Study Questions on a Nanobody Against a Cofactor-Biosynthesis Domain

The surface the binder covers is mixed: an exposed greasy loop, a proline-containing loop beside it, and a strand carrying both oily and charged side chains. It belongs to a dinitrogenase iron-molybdenum cofactor biosynthesis domain-containing protein from Candidatus Methanofastidiosa. The binder is a nanobody, numbered sequentially along the chain shown. Structures and outcomes here are all computed, not measured: likely, perhaps, but unverified.

Target sequence: MKVAIPTGFIGGLEDEIFPHFGKAPTFTLVDIKDNMVKSTEIIKNSGEHFGGLLTPSDILLEKNIQALICLGAGPRALEKLRSQKVEIYITIQGLAKEALEYFIQGRLHKMSNEEACKDHMH

Starting binder sequence: EVQLVESGGGLVQPGGSLRLSCTASGMISDDYYIGWYRQAPGNQRELAATINSDDDTMYADSVKGRFTISRDKNTVYLQMNSLKPEDTAVYYCHLLDFIGTPTGKSYWGQGTQVTVSS

This is the structural model for those sequences.
């Protein structure tokens, strides 16, 4: 299972979760098998090429992610990811590794369709 | 292998100035972030400032207007003005280099002490 976490300028699981996924300088991609971390990868968010090329959501979709762990995201970015079957999980501020541990334990809140509709304007 | 060499730390009175420098040696791509993190005793390490290979800058709110990050080739500088006791920390140079892949590689310097005290 491939999970994406928006991270700062260090990247990786020891970095903090970046507050807005679309503005994060990096994404940390985690490959999980049998509830164990198999690998991590730090990728650049090339959102500055957004105008004619790729959005942050498109970058993640090209990596075949199945879930996003975030503090929040713009409603259009969330709709695009969910339309492609990416599950969205909401966490609190902290280290990427702490949020990932809660995700593996099944303790993170999975965003519902009703919650997504309520957040559509912000 | 990339090596980061910091210099410019020291002891300064409140309101004073210091300039940190960090020179990166070895093979570095043309796509990277380089900057400064700081850690006071008992605290988590935090971003102070970073600059990318296109000279776009980002600052922590706590240092905006007082610190200026700049770059000349493989050397990054942090000009620290109006220093406060709260700026006392070890300052670490950090490089995130995206050489050869979308995957970044992270490098840390040894750190330089900045002490702001009467």
């Amino acid at each position: 299972m491939k999970v994406a976490i928006p991270t700062g300028f260090i990247g990786g699981l020891e970095d903090e979760i970046f507050p807005h996924f679309g503005k994060a300088p990096t994404f940390t991609l985690v490959d999980i098998k049998d509830n164990m971390v198999k690998s991590t990868e730090i990728i650049k968010n090339s959102g500055e090429h957004f105008g004619g090329l790729l959005t942050p959501s498109d970058i993640l979709l090209e990596k075949n992610i199945q879930a996003l762990i975030c503090l929040g995201a713009g409603p259009r970015a969330l709709e695009k990811l969910r339309s492609q079957k990416v599950e969205i999980y909401i966490t609190i501020q902290g280290l990427a590794k702490e949020a990932l541990e809660y995700f593996i334990q099944g303790r993170l809140h999975k965003m519902s369709n009703e919650e997504a509709c309520k957040d559509h304007m912000h | 292998e990339v090596q980061l060499v910091e210099s410019g730390g020291g002891l300064v009175q409140p309101g004073g100035s210091l300039r940190l420098s960090c020179t990166a040696s070895g093979m570095i791509s043309d796509d990277y972030y380089i900057g400064w993190y700081r850690q006071a005793p008992g605290n988590q390490r935090e971003l102070a400032a970073t600059i990318n290979s296109d000279d776009d800058t980002m600052y922590a709110d706590s240092v905006k207007g007082r610190f200026t990050i700049s770059r000349d080739k493989n050397t990054v500088y942090l000009q620290m003005n109006s220093l406060k006791p709260e700026d006392t920390a070890v300052y670490y140079c950090h490089l995130l280099d995206f050489i050869g892949t979308p995957t970044g590689k992270s490098y840390w310097g040894q750190g330089t002490q900045v002490t702001v005290s009467s």

On the target, the greasy loop holds F9, I10 and G11, P25 and T26 lie nearby, and the strand runs through E41, I42, I43 and K44, with K63 on a helix. In the starting binder, Y33, T50, M58 and framework L47 rest against target F9. H94 and framework Y37 and W108 cover target I10. D31 forms a salt bridge with target K44, F98 covers target T26 and K44, and the backbone of G104 hydrogen-bonds to the backbone of target I42. Each trial below modifies the best design so far, called the parent.

1. What follows from Y33K in CDR1 together with P102F in CDR3, when Y33 lies against target F9 and P25, and P102 only grazes target E41, I42, I43 and K63? The pair ranks far lower, and the parent stays as it was. The model settles on no reliable placement, so new contacts cannot be read. One likely problem is that K33 puts a charge where an aromatic ring met greasy residues.

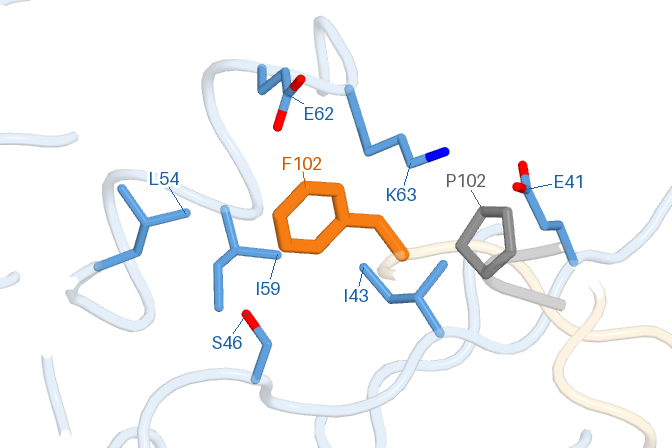
Close-up of P102F, with the old side chain in gray, the new one in orange and target residues E41, I43, S46, L54, I59, E62 and K63 in blue. Only one of the repeated predictions is pictured each time, with dashes for its possible hydrogen bonds; the text counts only contacts that most of the models share.

2. How does the binder respond to L96F and S106L, both in CDR3, where L96 lightly touches target F9, I10 and T26, and S106 brushes target I10? This substitution pair is predicted to be strongly damaging, so the parent is kept. No trustworthy pose emerges. Both new side chains are larger, and crowding is a plausible reason.

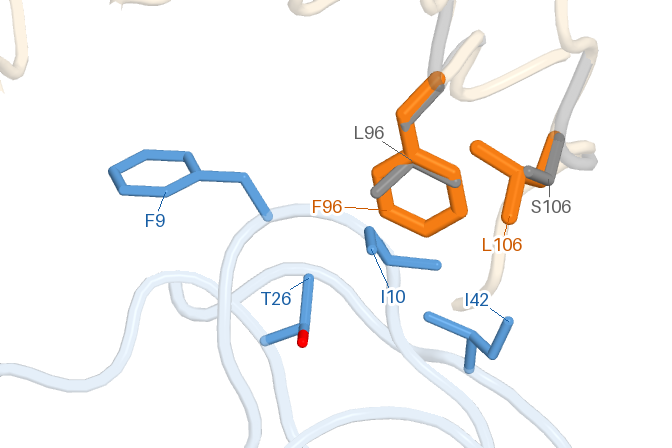
Close-up of L96F and S106L, the variant laid onto the parent's pose, with target F9, I10, T26 and I42 drawn.

3. Can D31E in CDR1 and F98M in CDR3 stand in for the originals, given that D31 has a salt bridge with target K44 and F98 covers target T26 and K44? The double substitution falls far below the parent, which is retained. The model gives no dependable contacts for either residue. E31 keeps the negative charge, so the loss of F98's aromatic ring may matter more, though the trial cannot separate the two.

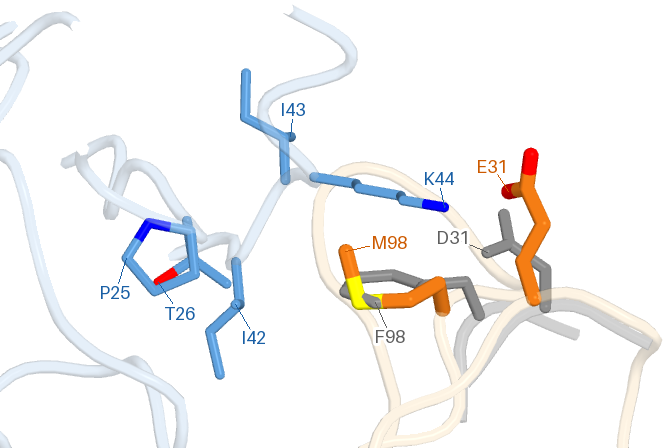
Close-up of F98M and D31E, the variant laid onto the parent's pose, with target P25, T26, I42, I43 and K44 drawn.

4. What do Y33H in CDR1, D56E in CDR2 and L96R in CDR3 do together? Y33 rests on target F9 and P25, L96 lightly touches target F9, I10 and T26, and D56 has no steady contact with the target. The trio ranks far lower, leaving the parent unchanged. Its placement is too uncertain to yield contacts. R96 would bring a positive charge to a mostly greasy area, which probably counts against it.

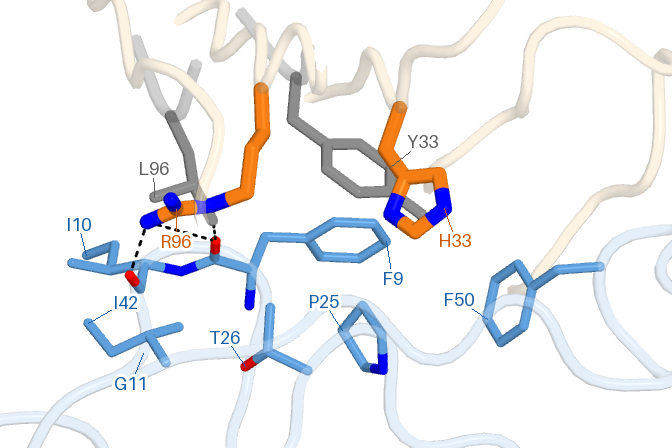
Close-up of Y33H and L96R, with target F9, I10, G11, P25, T26, I42 and F50 drawn.

5. Consider L96F and G104L in CDR3: L96 skims target F9, I10 and T26, while G104 pairs backbone to backbone with target I42. What becomes of the design? It is predicted to be badly damaged, and the parent does not change. Again, no contacts can be trusted. L104 adds bulk where glycine has no side chain, which may disturb the close backbone pairing.

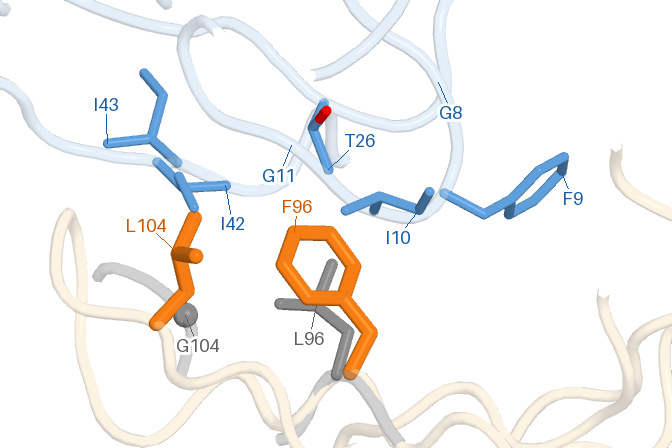
Close-up of L96F and G104L, the variant laid onto the parent's pose, with target G8, F9, I10, G11, T26, I42 and I43 drawn.

6. Suppose Y33L in CDR1, T50V in CDR2 and F98W in CDR3 arrive at once. Y33 lies on target F9 and P25, T50 on target F9, and F98 on target T26 and K44. Does the interface hold? The model suggests not: the variant ranks far lower and is not carried forward. With no secure pose, the cause stays open. L33 lacks the ring that Y33 offers target F9, while W98 is aromatic but larger than phenylalanine, so size may count there.

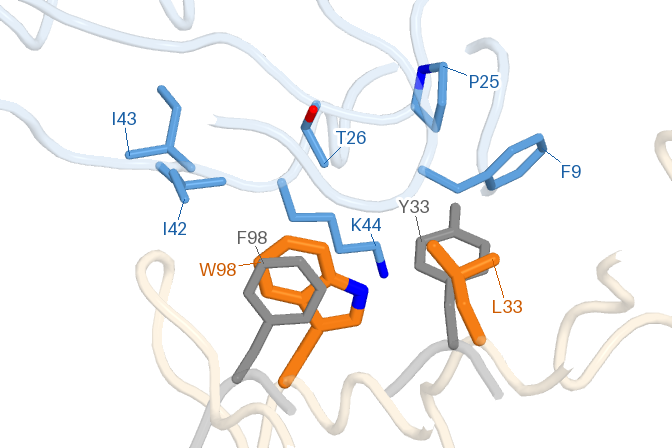
Close-up of F98W and Y33L, with target F9, P25, T26, I42, I43 and K44 drawn.

7. How much changes with D31V in CDR1 and T103K in CDR3, when D31 has its salt bridge with target K44 and T103 barely reaches target E41 and I42? The pair ranks lower, so the parent remains. V31 still lies against target K44 and K103 now covers target E41, while Y33 gains contact with target K44 and a side-chain hydrogen bond to the backbone of target P25. The likely cost is the lost salt bridge, since valine has no charge.

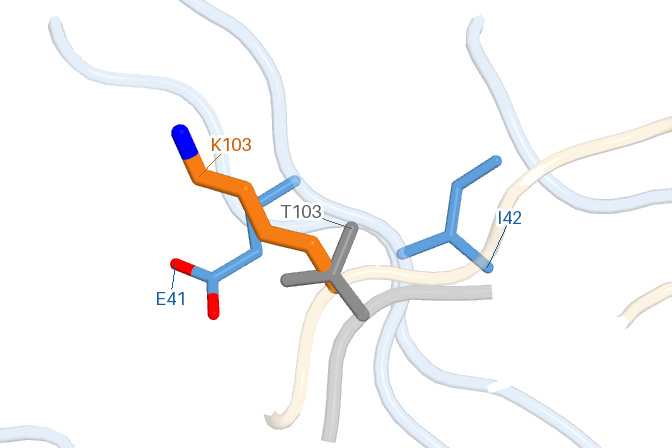
Close-up of T103K, with target E41 and I42 drawn.

8. What if three CDR3 residues change: H94L, T103Y and S106A? H94 rests on target I10, T103 makes slight contact with target E41 and I42, and S106 just meets target I10. The combination is predicted to be very damaging, and the parent stands. No pose is firm enough to show new contacts. L94 and A106 both give up polar groups near target I10, a possible but unproven reason.

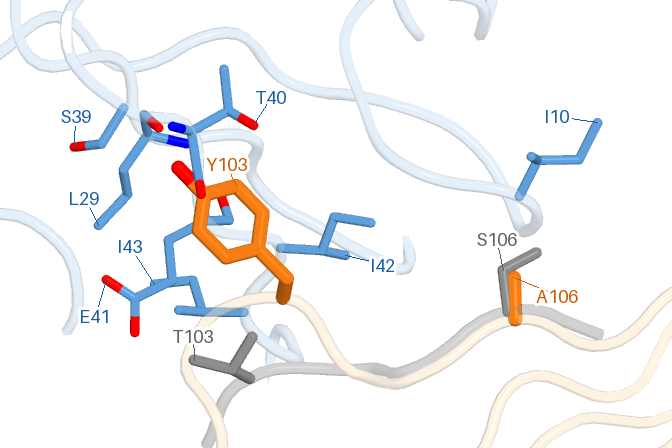
Close-up of T103Y and S106A, the variant laid onto the parent's pose, with target I10, L29, S39, T40, E41, I42 and I43 drawn.

9. Does G104L fare differently beside S106M? Both are in CDR3, where G104's backbone bonds to that of target I42 and S106 has a faint contact with target I10. The variant drops far below the parent, which is kept. The model cannot place it with confidence. Added bulk at G104 is again a reasonable suspect, but S106M also adds size, so neither can be blamed alone.

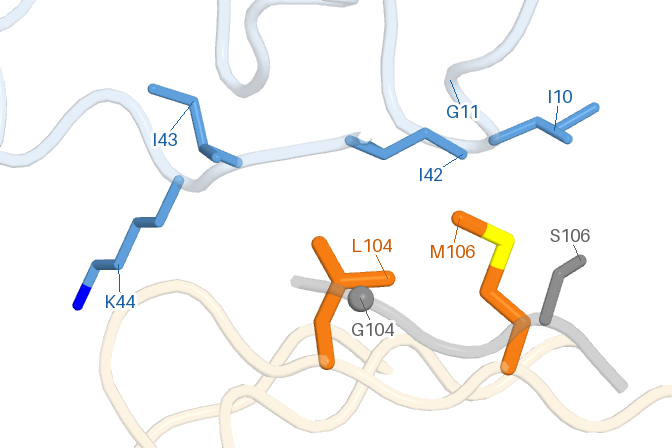
Close-up of G104L and S106M, with target I10, G11, I42, I43 and K44 drawn.

10. What do P102G and T103R do at the tip of CDR3, where P102 touches target E41, I42, I43 and K63 lightly and T103 does the same with target E41 and I42? This pair ranks higher, and both substitutions enter the parent. R103 lies against target E41 and forms a salt bridge with it; G102 keeps only light contact, with target I42, I43 and K44. Opposite charges at R103 and target E41 offer a likely reason, though G102 may contribute too.

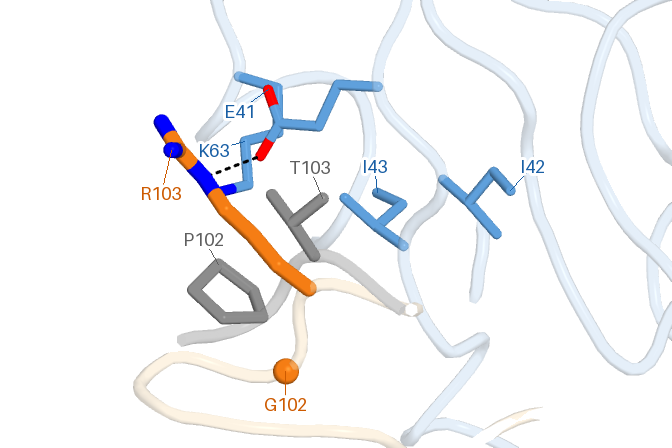
Close-up of P102G and T103R, with target E41, I42, I43 and K63 drawn.

11. Now take L96I, F98H and R103K, all in CDR3. In the current parent, L96 rests on target I42, F98 on target T26 and K44, and R103 has its salt bridge with target E41. Are these near relatives interchangeable? Not by this prediction: the trio ranks far lower, and the parent is unchanged. No reliable contacts are available. H98 is smaller and more polar than phenylalanine, which may weaken its cover, but the three effects cannot be told apart.

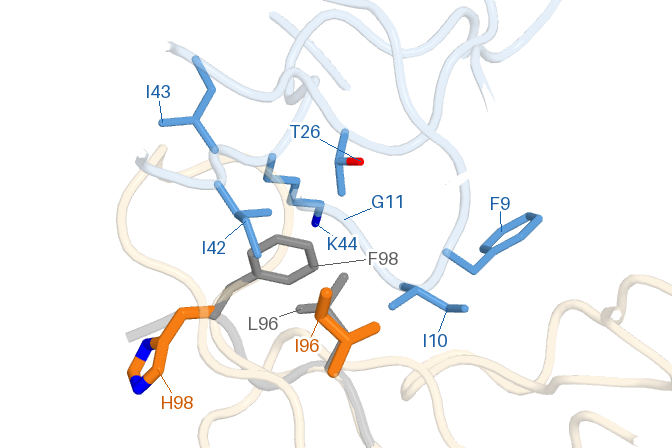
Close-up of L96I and F98H, the variant laid onto the parent's pose, with target F9, I10, G11, T26, I42, I43 and K44 drawn.

12. How does the parent respond to Y33F in CDR1, N52L in CDR2 and S106N in CDR3? Y33 covers target F9 and P25, N52 has no steady contact, and S106 barely meets target I10. The trio is predicted to be advantageous, and all three are carried forward. F33 keeps its contacts and adds target K44, L52 reaches target F9 and F50, and N106 rests on target I10 while its side chain hydrogen-bonds to that residue's backbone. Greasy L52 meeting greasy target F9 is one plausible benefit among three.

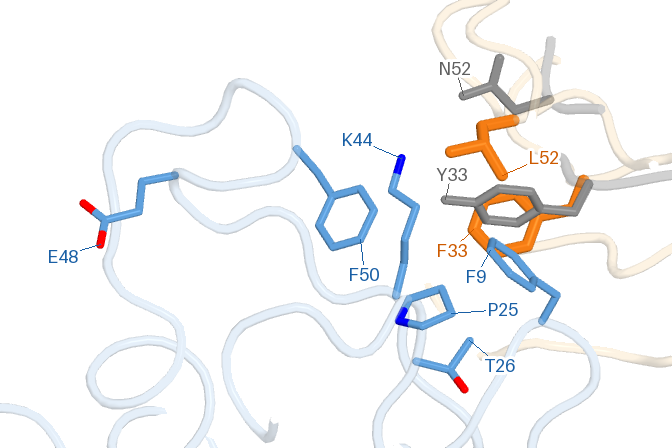
Close-up of Y33F and N52L, with target F9, P25, T26, K44, E48 and F50 drawn.

13. Might F98L and G104N, both in CDR3, preserve what F98 does on target T26 and K44 and what G104's backbone does with target I42? The pair ranks far lower, so the parent holds. L98 keeps target K44 but loses target T26. N104 rests on target I42 and its side chain bonds to that residue's backbone, replacing the backbone-to-backbone bond, and R103 loses both its packing and its salt bridge with target E41. Extra size at N104 may have shifted the loop.

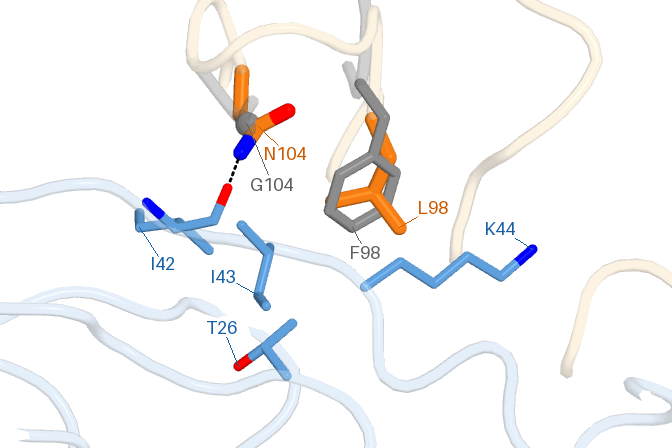
Close-up of F98L and G104N, with target T26, I42, I43 and K44 drawn.

14. What comes of I99D and R103I in CDR3, when I99 has no steady contact and R103 holds a salt bridge with target E41? The pair ranks higher and joins the parent. D99 still makes no steady contact, and I103 lies against target E41 without the salt bridge. The backbone of G102 gains a hydrogen bond to the backbone of target K44, while F33 lets go of target K44. That new bond may help, but the contacts do not fully explain the gain.

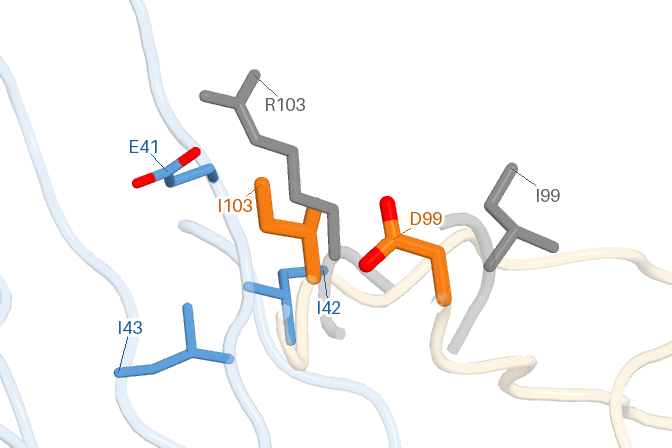
Close-up of R103I and I99D, with target E41, I42 and I43 drawn.

15. With L52 resting on target F9 and F98 on target T26 and K44, what do L52E in CDR2 and F98I in CDR3 bring? They rank lower, and the parent is retained. E52 forms a salt bridge with target K44, as does D54, and F33 gains target T26 and K44. Yet I98 moves to target I42, Y37 leaves target I10, L96 leaves target I42, and G102 loses its backbone bond to target K44. The new charge pairs apparently do not repay the lost greasy and backbone contacts.

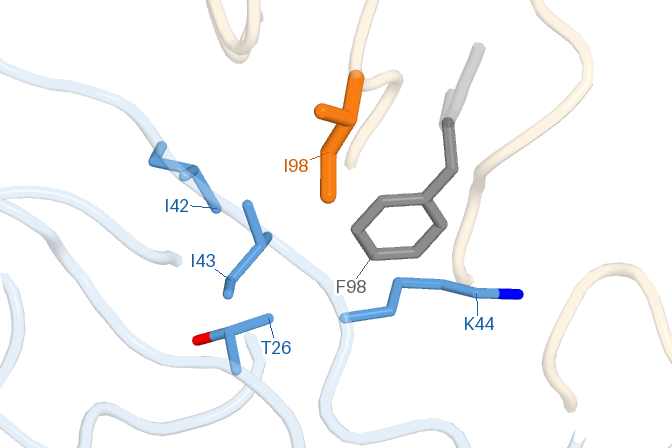
Close-up of F98I, with target T26, I42, I43 and K44 drawn.

16. Do G102Y and N106V suit CDR3, where G102's backbone bonds to that of target K44 and N106 both covers target I10 and hydrogen-bonds to its backbone? The prediction is strongly damaging, and neither enters the parent. Y102 keeps the backbone bond and adds contact with target K44 and S46, but V106 only skims target I10 and I42. Valine's side chain cannot hydrogen-bond, so that loss is a likely factor.

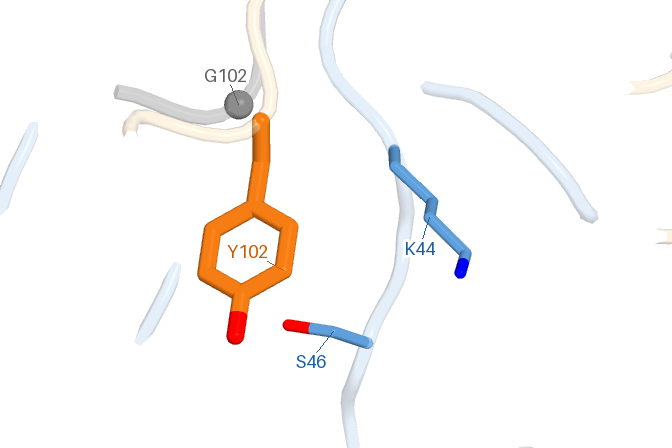
Close-up of G102Y, with target K44 and S46 drawn.

17. What happens when D31G in CDR1 removes the partner of target K44's salt bridge while F98L in CDR3 alters the cover over target T26 and K44? The variant ranks far lower, and the parent stays put. G31 touches nothing steadily, and L98 rests on target I42 and K44. F33 gains target K44, but S53 loses its hydrogen bond to target K44, L96 leaves target I42, and G102's backbone bond moves from target K44 to target I42. Glycine has no charged side chain to hold target K44, a probable part of the cost.

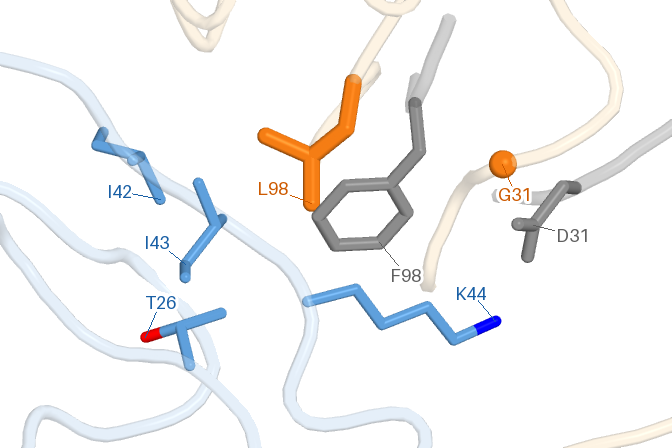
Close-up of F98L and D31G, with target T26, I42, I43 and K44 drawn.

18. Could G102K and I103F improve on CDR3's present arrangement, in which G102's backbone bonds to that of target K44 and I103 lies on target E41? The pair ranks lower and is left behind. F103 covers target E41 and I43, and F98 adds target I43. However, K102 only grazes target I42, I43 and K63, its backbone bond is gone, and L96 leaves target I42. K102 and target K63 carry like charges, which may be unfavorable.

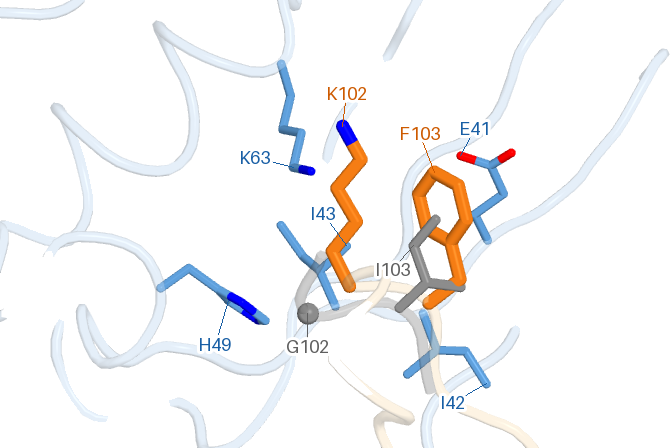
Close-up of I103F and G102K, with target E41, I42, I43, H49 and K63 drawn.

19. Finally, what do D31T in CDR1 and G102E and G104E in CDR3 do to the salt bridge with target K44 and the two glycine backbone bonds, to target K44 and I42? The trio is predicted to be severely damaging, and the parent is unchanged. T31 still lies on target K44 but without a salt bridge, E102 has no steady contact, and E104 rests on target I42 without the backbone bond. F33 gains target K44 and F98 gains target I43, while L96 loses target I42 and I103 loses target E41. Uncharged T31 cannot replace D31's salt bridge, which probably explains part of the fall.

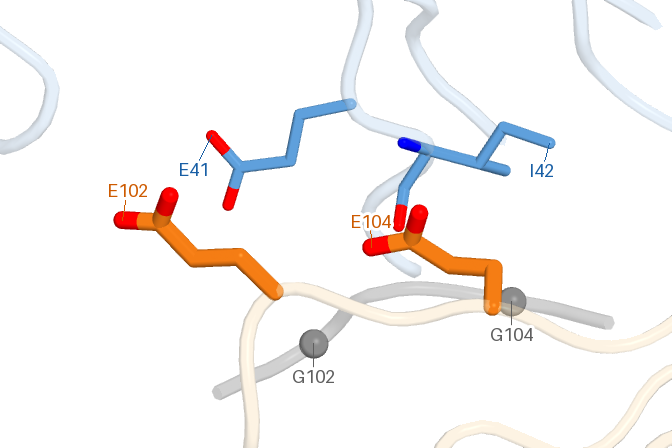
Close-up of G102E and G104E, the old binder laid onto the new pose, with target E41 and I42 drawn.

The overall best is therefore the parent left by trial 14. It differs from the start by Y33F, N52L, I99D, P102G, T103I and S106N, ranks far higher than the start, and has a confidently predicted interface.

Final binder sequence: EVQLVESGGGLVQPGGSLRLSCTASGMISDDYFIGWYRQAPGNQRELAATILSDDDTMYADSVKGRFTISRDKNTVYLQMNSLKPEDTAVYYCHLLDFDGTGIGKNYWGQGTQVTVSS

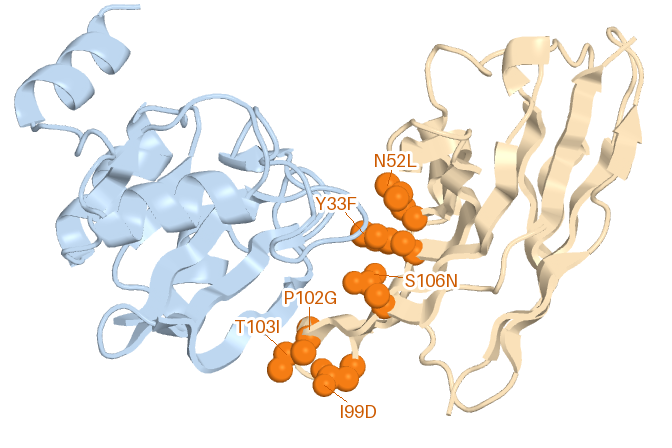
The whole final complex, with the target in pale blue, the binder in pale orange and the side chains that differ from the start as orange spheres.

What does this target want from a binder? Every trial combined at least two substitutions, so these lessons describe what the predictions favor, not proven single effects.

Against target F9 and P25, they favor an aromatic residue at position 33: F33 is in the best design, while variants with K, H or L there all fall far. Beside it, greasy L52 covers target F9, and the variant with E52 ranks lower despite a new salt bridge. T50 and M58 complete this patch.

For target K44, they favor D31, whose salt bridge persists in the final design. Variants with E, V, G or T all rank lower, though always with another change. F98 spans target T26 and K44, and no variant with M, W, H, L or I in its place wins.

On target I10, H94, Y37 and W108 supply cover, and N106 adds a side-chain hydrogen bond to the backbone. Variants with L, A, M or V at 106 do poorly. L96 bridges target I10 and I42, and variants with F, R or I there fall far.

Along the target strand, small G102 and G104 allow backbone bonds to target K44 and I42. Larger residues at either position appear only in variants that rank lower, apart from the starting P102. Position 103 is more flexible: R and then I both appear in improved designs facing target E41, so a salt bridge there seems helpful but not essential.

The predictions therefore favor keeping the aromatic and greasy cover, the negative charge facing target K44 and the slim glycines. They warn against bulk at those glycines, charge in the greasy patch, and trading established contacts for new ones elsewhere.